# Side-chain recognition of a cupin by a helical minibinder

A protein surface built from strands and loops poses a mixed chemical problem: a partner must cover its nonpolar side chains without leaving the nearby charges and backbone groups unsatisfied. Here that surface belonged to a quercetin dioxygenase-like cupin family protein from Granulicella aggregans, and the partner was a 73-residue minibinder. All structures and binding effects were computed, not measured.

Target: MPTSMPAAFALCLILSATPFVAHAQAASSPAPPASTHRITQFENDAVKVWRTTIQPGTPLPLHHHDHPRVLIALAPGTLKIVEESGDTKTINLKVGEAYWLPAMPAGALHQDVNASGQPIEVMVVELEKEN

Starting binder: MKEELEKLSDEELIKLLYKLGVDVDDAVVNGKSIPGLTPKESVKAYHAVMRIIRDILKKRGVLDDSKDYAPSQ

Here is the predicted structure of the unmutated complex.
């Protein structure tokens, strides 16, 4: 009885020492760094700027844009902009090139699909002012 | 169908919205379709349901078009 107590305690301490690494690792798995996501860069009265990552097979959900945007490609890829009707516009992204996307008609929705085998990475600059 | 969707929790609706988005991706990229429909017709059907889900989530104050769509906040 006394011998089993210390051995179990020492084993628990060894396992406790490993949680330092496991805690920092396993407990934080909610973040979507390998997922499709947006990361805000900054905003002011003139522009909203964010970075969008679109993984193959995990598109952004259906959404709307009231304002025109400039996309700046940070990685090569094939972006498909899919309208609600199923009509599709294709943009072949080349690193360092910029692309214009006009404001959508009121109430319109679209979905962004990565039709390439690697992540799409774009910086998005949305224009907030009419003039 | 809208009445059935309105019974779902926010979490269930968000999961369904993303699942339907994956179905659109499969149709556009891989030509997958609902039996009896073309891929384009399937996309239109998926989008119709996704629009209903979006409307419900917006009414509940869960979805905001002006914010990041998939952040872990």
């Amino acid at each position: 009885m006394p011998t089993s107590m210390p051995a179990a305690f020492a084993l628990c301490l060894i396992l406790s020492a490993t949680p330092f690494v496991a805690h920092a690792q396993a407990a934080s798995s909610p973040a979507p760094p390998a997922s499709t996501h947006r990361i805000t860069q900054f905003e002011n009265d003139a522009v909203k700027v964010w970075r969008t990552t679109i993984q193959p097979g995990t598109p952004l959900p259906l959404h709307h844009h009231d304002h025109p945007r400039v996309l700046i490609a940070l990685a090569p890829g094939t972006l498909k902009i899919v309208e609600e009707s199923g009509d599709t516009k294709t943009i072949n992204l080349k690193v360092g090139e910029a692309y214009w996307l006009p404001a959508m008609p009121a109430g319109a929705l679209h979905q962004d699909v990565n039709a390439s085998g690697q992540p799409i990475e774009v910086m998005v600059v949305e224009l907030e002012k009419e003039n | 169908m809208k009445e059935e969707l309105e019974k779902l929790s926010d979490e269930e609706l968000i999961k369904l919205l993303y699942k339907l988005g994956v179905d659109v991706d499969d149709a556009v990229v891989n030509g997958k379709s609902i039996p009896g429909l073309t891929p384009k017709e399937s996309v239109k059907a998926y989008h119709a349901v996704m629009r209903i889900i979006r409307d419900i989530l917006k009414k509940r104050g869960v979805l905001d078009d002006s914010k990041d769509y998939a952040p872990s906040q």

Initially, the binder's helix 2 lay against target Pro59, Pro61 and Gln111, while helix 3 met target Leu62, Leu109 and the stretch from Val82 to Asp87. This design was the first running best.

1. Y18M+H47R+S72F was predicted to be very harmful. No reliable binding geometry emerged. Binder His47 had hydrogen-bonded to target Gln111 and the backbone of Glu83 and Glu84, and binder Tyr18 had rested on target Pro61. The longer, charged arginine may have fitted the histidine's site poorly.

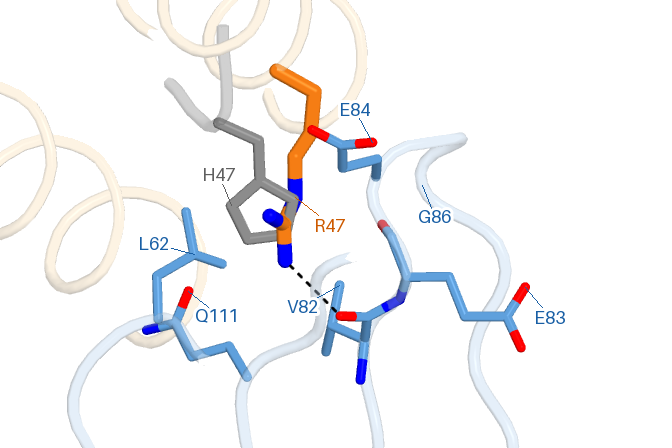
H47R near target Leu62, Glu84 and Gln111, with the old side chain gray, the new one orange and target residues blue. Dashes in these pictures mark polar contacts in a single prediction; some don't hold up in repeat predictions, and the text doesn't count them.

2. D25Y+V29L+K44R was predicted to be harmful. Binder Tyr25 added contacts with target Pro56 and Val113, Leu29 reached target Lys80 and Val113, and Arg44 stayed on target Ser85. However, the binder shifted and its Val28 left target Lys80, so the extra bulk may have unsettled helix 2.

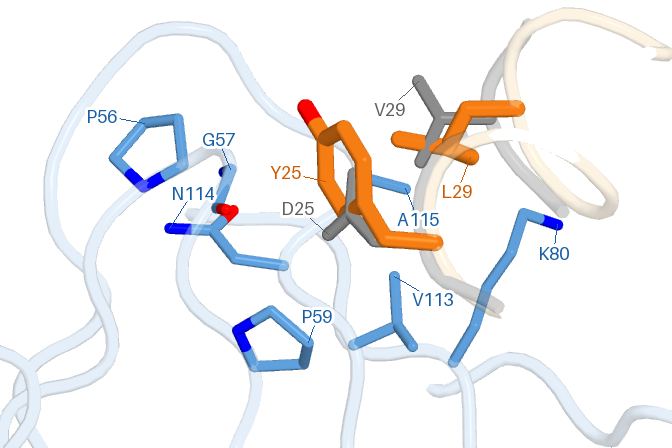
D25Y+V29L beside target Pro56, Pro59, Lys80 and Val113.

3. K40R+K44M+R51K was predicted to be strongly harmful. Binder Lys51 preserved the salt bridge to target Glu84 but lost arginine's hydrogen bond to the Gly107 backbone, and binder His47 lost its bond to the Glu84 backbone. A new bond from binder Arg40 to target Ser85 apparently did not compensate.

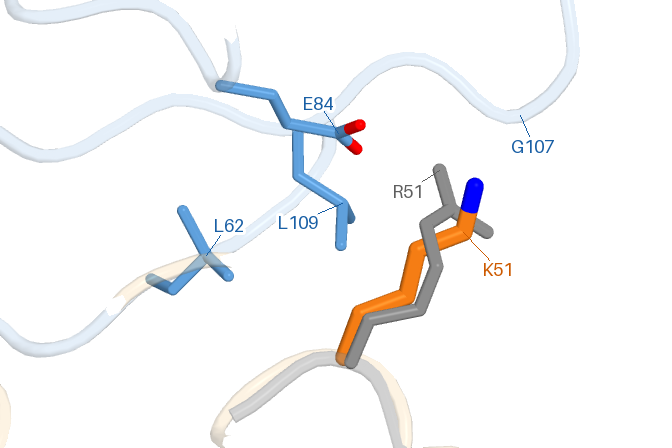
R51K near target Glu84 and Gly107, with the old binder laid onto the new pose.

4. For G21Y+H47R+D68W, the predicted effect was very harmful. The binder could not be placed with confidence. Its Gly21 had approached target Gln111 closely enough for a backbone hydrogen bond, perhaps leaving no room for tyrosine, although Arg47 was also suspect.

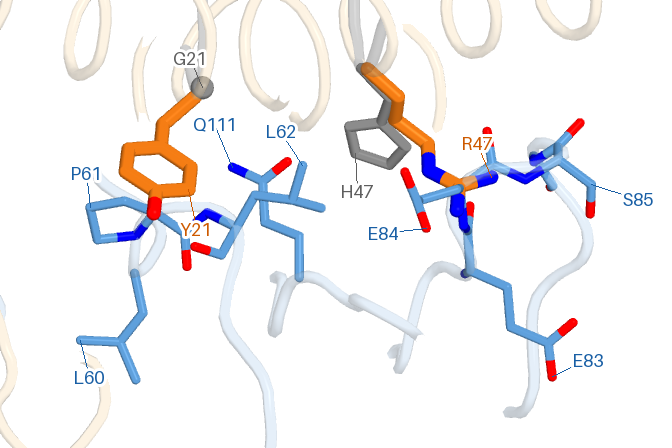
H47R+G21Y near target Leu62, Glu84 and Gln111, with the variant laid onto the earlier design's pose.

5. G21S+H47F+R54Y was predicted to be helpful and became the running best. Binder Phe47 exchanged histidine's hydrogen bonds for broader packing across target Leu62, Val82, Glu83, Glu84, Leu109 and His110. Binder Tyr54 gave up a bond to the target backbone but covered Leu62, His64 and Leu109, while binder Ser21 met target Pro59 and added a hydrogen bond to Gln111. Aromatic rings plausibly suited this leucine-lined patch, though no substitution was tested alone.

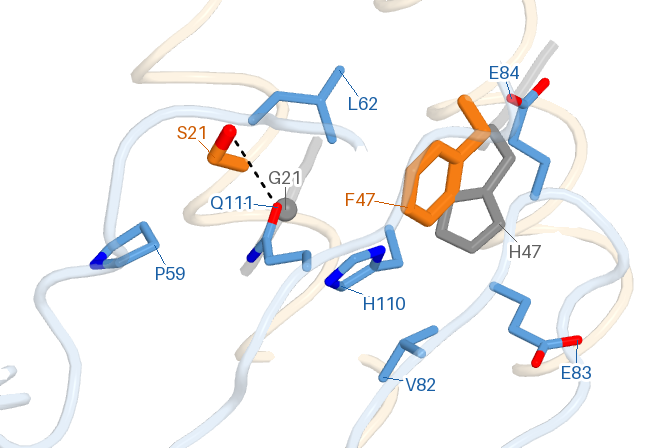
H47F+G21S among target Pro59, Leu62, Val82 and Gln111.

6. V29Y+V43H+R51S was predicted to be severely harmful. The complex had no dependable arrangement. Rings had replaced the compact valines facing target Ala115 and Gly86, and serine could not reproduce arginine's salt bridge to target Glu84, so crowding and lost charge pairing were both possible causes.

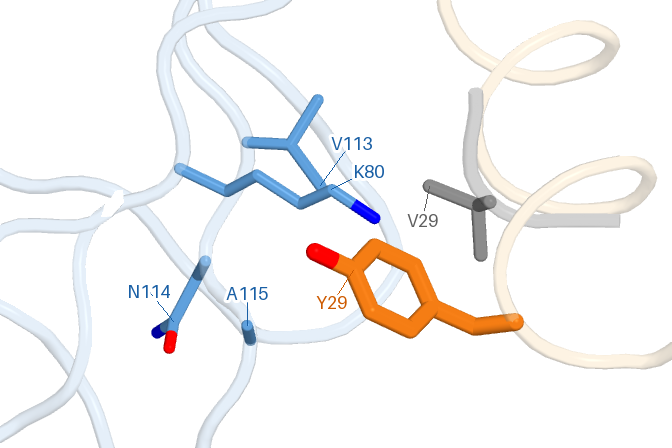
V29Y beside target Lys80, Val113 and Ala115.

7. F47M+R51M+Y69R was predicted to be very harmful. Binder Met47 retained only target Leu62 and Val82 from the ring's broad footprint, and neutral Met51 lost the salt bridge to target Glu84. Binder Arg69 reached target Trp50 but also approached Arg38, where like charges probably repelled.

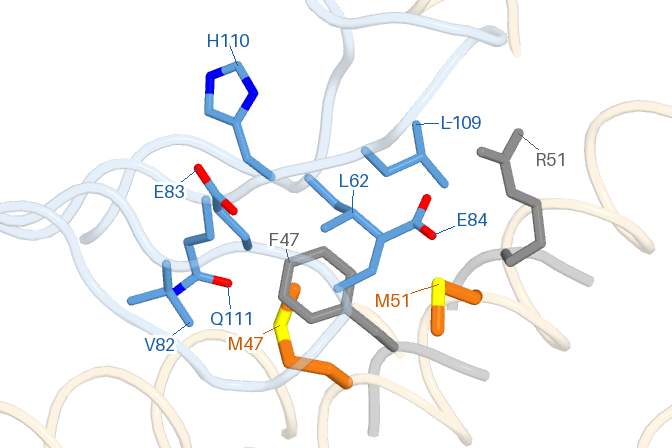
F47M+R51M against target Leu62, Val82, Glu84 and Leu109.

8. The prediction for S21G+V22T+S66A was a harmful change. Binder Gly21 kept only its backbone bond to target Gln111, and binder positions 18, 21 and 22 all ceased to pack against target Pro59. Removing one side chain and making its neighbour more polar may have loosened this patch.

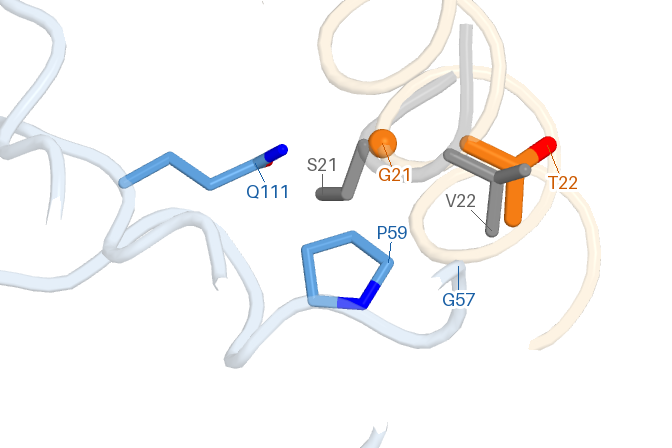
S21G+V22T near target Gly57, Pro59 and Gln111, with the old binder laid onto the new pose.

9. D25N+F47K+D68E was predicted to be highly harmful. Binder Lys47 hydrogen-bonded to target Gln111 but abandoned Leu62, Val82 and Leu109, while binder Asn25 lost aspartate's bond to Gln111. A flexible, charged chain was probably a poor replacement for a flat hydrophobic ring.

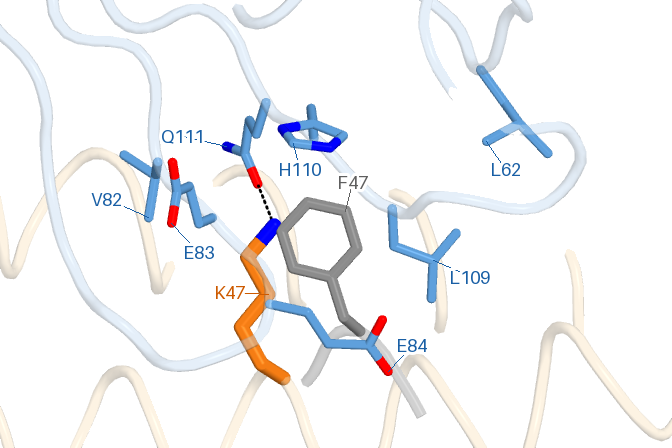
F47K among target Leu62, Val82, Glu84 and Gln111.

10. D25S+K44N+A70E was predicted to be very harmful. Binder Ser25 still touched target Pro59 and Val113 but no longer bonded to Gln111. Binder Asn44 only grazed target Ser85, and Glu70 formed no salt bridge with target Arg38. The shorter chains at 25 and 44 may have lacked the necessary reach.

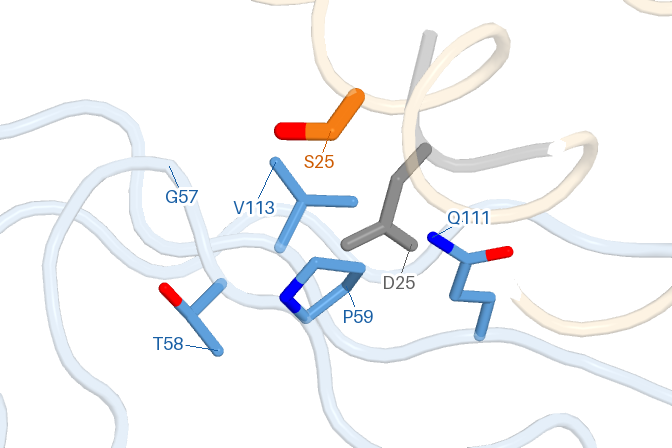
D25S beside target Pro59, Gln111 and Val113.

11. With D25G+K40R+V43D+R51K, the predicted result was strongly harmful. Binder Gly25 scarcely met the target, and Lys51 again missed the backbone of target Gly107. Binder Asp43 set a carboxylate against nonpolar target Val82, which probably carried a cost in lost hydration; glycine may also have destabilized helix 2.

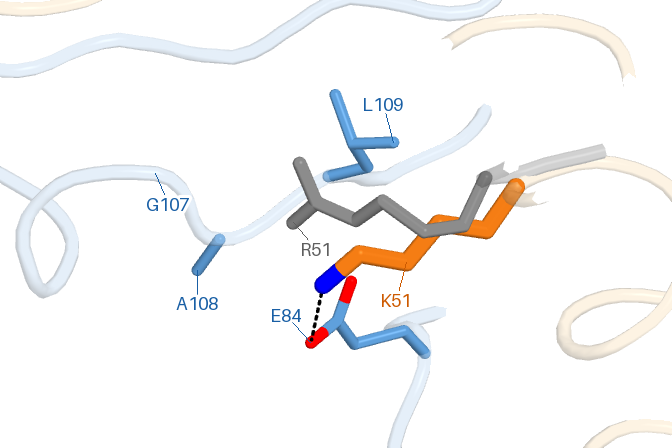
R51K beside target Glu84, Gly107 and Leu109.

12. Y18W+R51M+Y54H was predicted to be harmful. Binder Trp18 lay on target Thr58 instead of Pro59, Met51 forfeited the salt bridge to target Glu84, and His54 lost touch with target His64. Binder Ser21 and Val22 also left Pro59, suggesting a poorer seat for both helices.

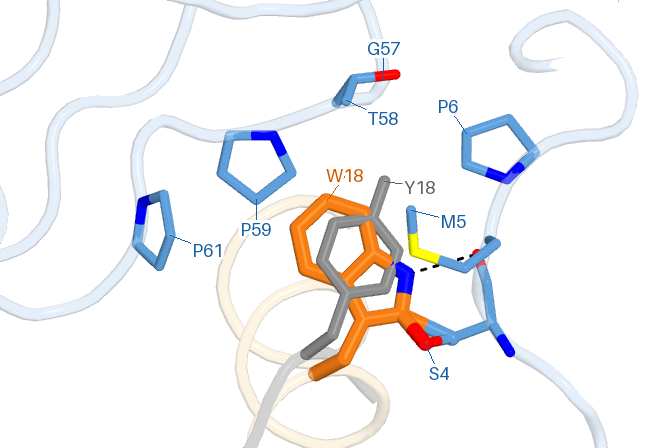
Y18W near target Thr58, Pro59 and Pro61.

13. F47T+R51K+Y69F was predicted to be very harmful. Of the surface that phenylalanine had covered, binder Thr47 reached only target Glu84, and Lys51 once more lacked the bond to target Gly107. New packing of binder Phe69 against target Arg38 seemed insufficient to offset these losses.

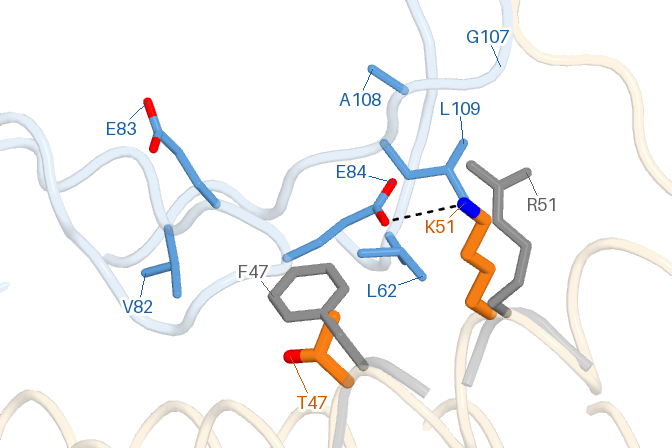
F47T+R51K near target Leu62, Glu84, Gly107 and Leu109.

14. D25E+P35S+S66Y+P71M was predicted to be helpful and was carried forward. Previously unengaged positions in helix 4 joined the interface: Tyr66 packed against target Pro61 and Leu62 and bonded to the latter's backbone, while Met71 met target His37, Arg38, Leu60 and Pro61. Binder Glu25 bonded to the backbone of target Gly57 instead of Gln111, and binder Ser35 made no lasting contact. The enlarged interface plausibly outweighed the loss of binder Ser21's side-chain contacts.

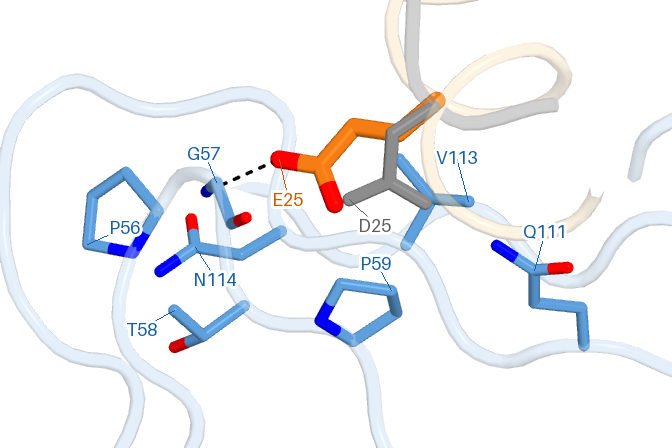
D25E beside target Gly57, Gln111 and Val113.

15. V28I+V43A+Y46L, predicted to be helpful, gave the next running best. Binder Ile28 only brushed target Lys80 and Val82, where valine had packed, and Ala43 drew back from target Gly86. Binder position 46 had no stable target contact before or after. The contacts did not explain the gain.

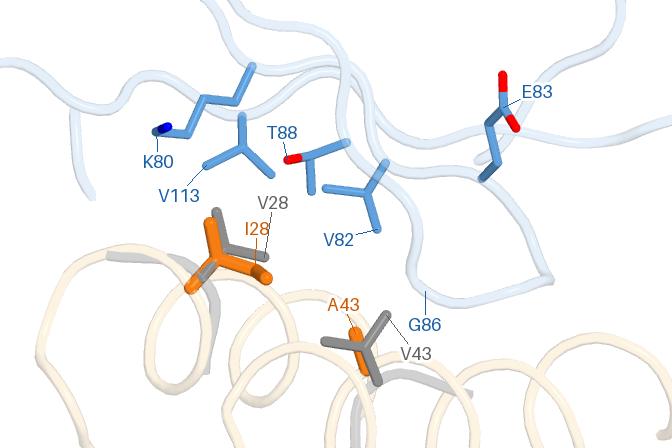
V28I+V43A near target Lys80, Val82 and Gly86.

16. Y18F+E25L+K44S+Y54E was predicted to be severely harmful. Binder Phe18 stayed on target Pro59, but Leu25 traded the bond to target Gly57 for packing, and Ser44 hardly reached target Ser85. Binder Glu54 bonded to target His64 while leaving Leu62. Reversing the polarity at binder positions 25 and 54 may have mismatched both sites.

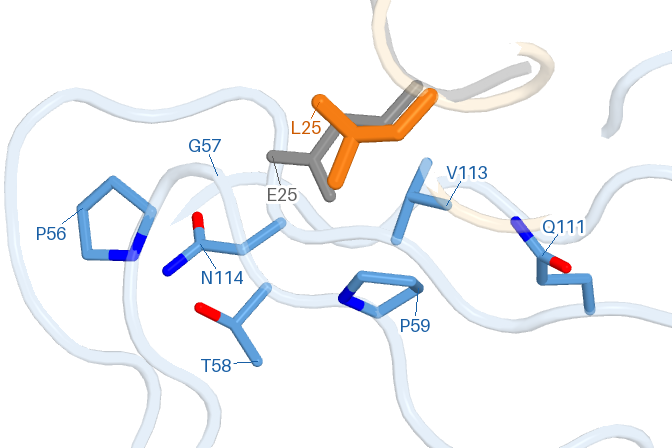
E25L beside target Gly57, Thr58, Pro59 and Val113.

17. K40Q+K44Q+Y54V was predicted to be harmful. Binder Gln40 replaced the salt bridge to target Asp87 with a hydrogen bond, Gln44 remained on target Ser85, and Val54 kept target Leu109 but lost Leu62. Weaker attraction to this acidic stretch and reduced nonpolar cover could each have contributed.

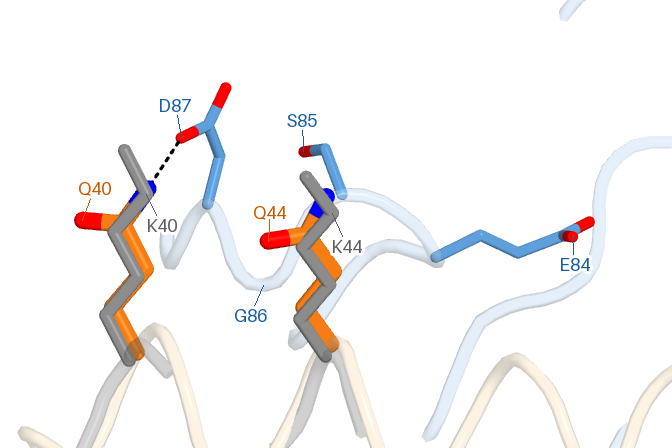
K40Q+K44Q along target Glu84, Ser85, Gly86 and Asp87.

18. The predicted effect of V29F+Y66A+Q73N was very harmful. Binder Phe29 added packing against target Lys80 and Val113, but Ala66 lost tyrosine's contact with target Pro61 and its bond to the Leu62 backbone. Binder Asn73 remained peripheral. Helix 4 had probably lost an anchor.

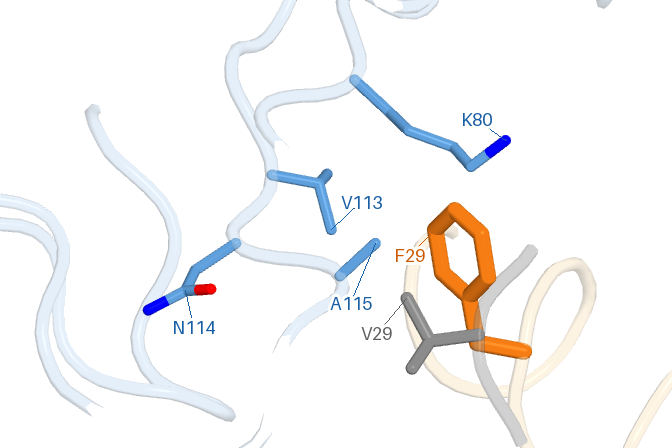
V29F beside target Lys80, Val113 and Ala115.

19. V29F+A43N+Y66T was predicted to be strongly harmful. Binder Phe29 gained target Val113, and Asn43 packed against target Val82 and Gly86. Binder Thr66 made a backbone bond to target Lys48, but binder positions 66, 67 and 70 all left target Pro61. As in round 18, the loss of tyrosine could not be separated from the added bulk at 29.

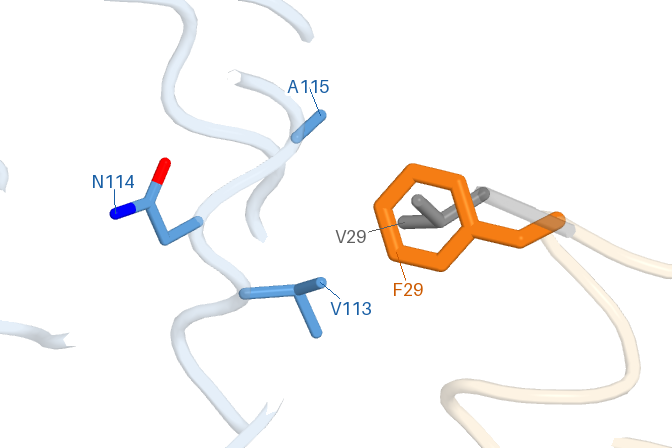
V29F near target Val113, Asn114 and Ala115.

The best design overall came from round 15 and carried G21S+D25E+V28I+P35S+V43A+Y46L+H47F+R54Y+S66Y+P71M. It was predicted to be far better than the start, with a confidently modelled interface.

Final binder: MKEELEKLSDEELIKLLYKLSVDVEDAIVNGKSISGLTPKESAKALFAVMRIIYDILKKRGVLDDYKDYAMSQ

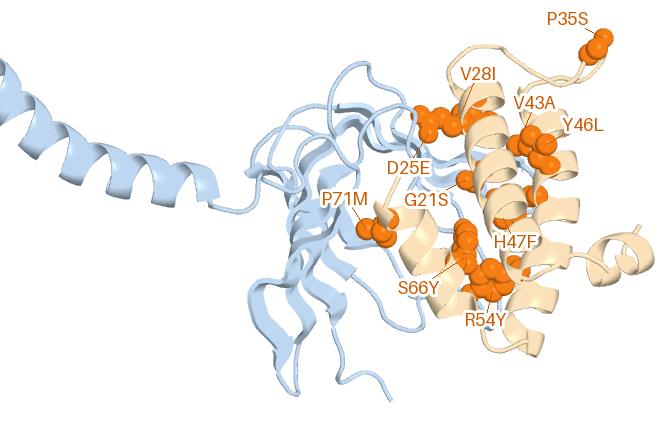
The final complex, with the target pale blue, the binder pale orange and side chains that differ from the start as orange spheres.

On helix 3, the predictions favored aromatic Phe47 and Tyr54 over target Leu62 and Leu109, together with positive charges: Lys40 for target Asp87, and Arg51 for both target Glu84 and the Gly107 backbone. On helix 2, they favored Tyr18 and Val22 around target Pro59, a small residue at 21 beside target Gln111, and Glu25 bonding to target Gly57. On helix 4, they favored large side chains, Tyr66 and Met71, around target Pro61.

Because substitutions always came in groups, each preference remained an inference. The predictions disfavored designs that put a nonaromatic residue at binder position 47, enlarged Val29, or replaced Lys40, Lys44, Arg51 or Tyr66. What they favored overall was broad cover of the target's leucines and prolines, with the neighbouring salt bridges intact.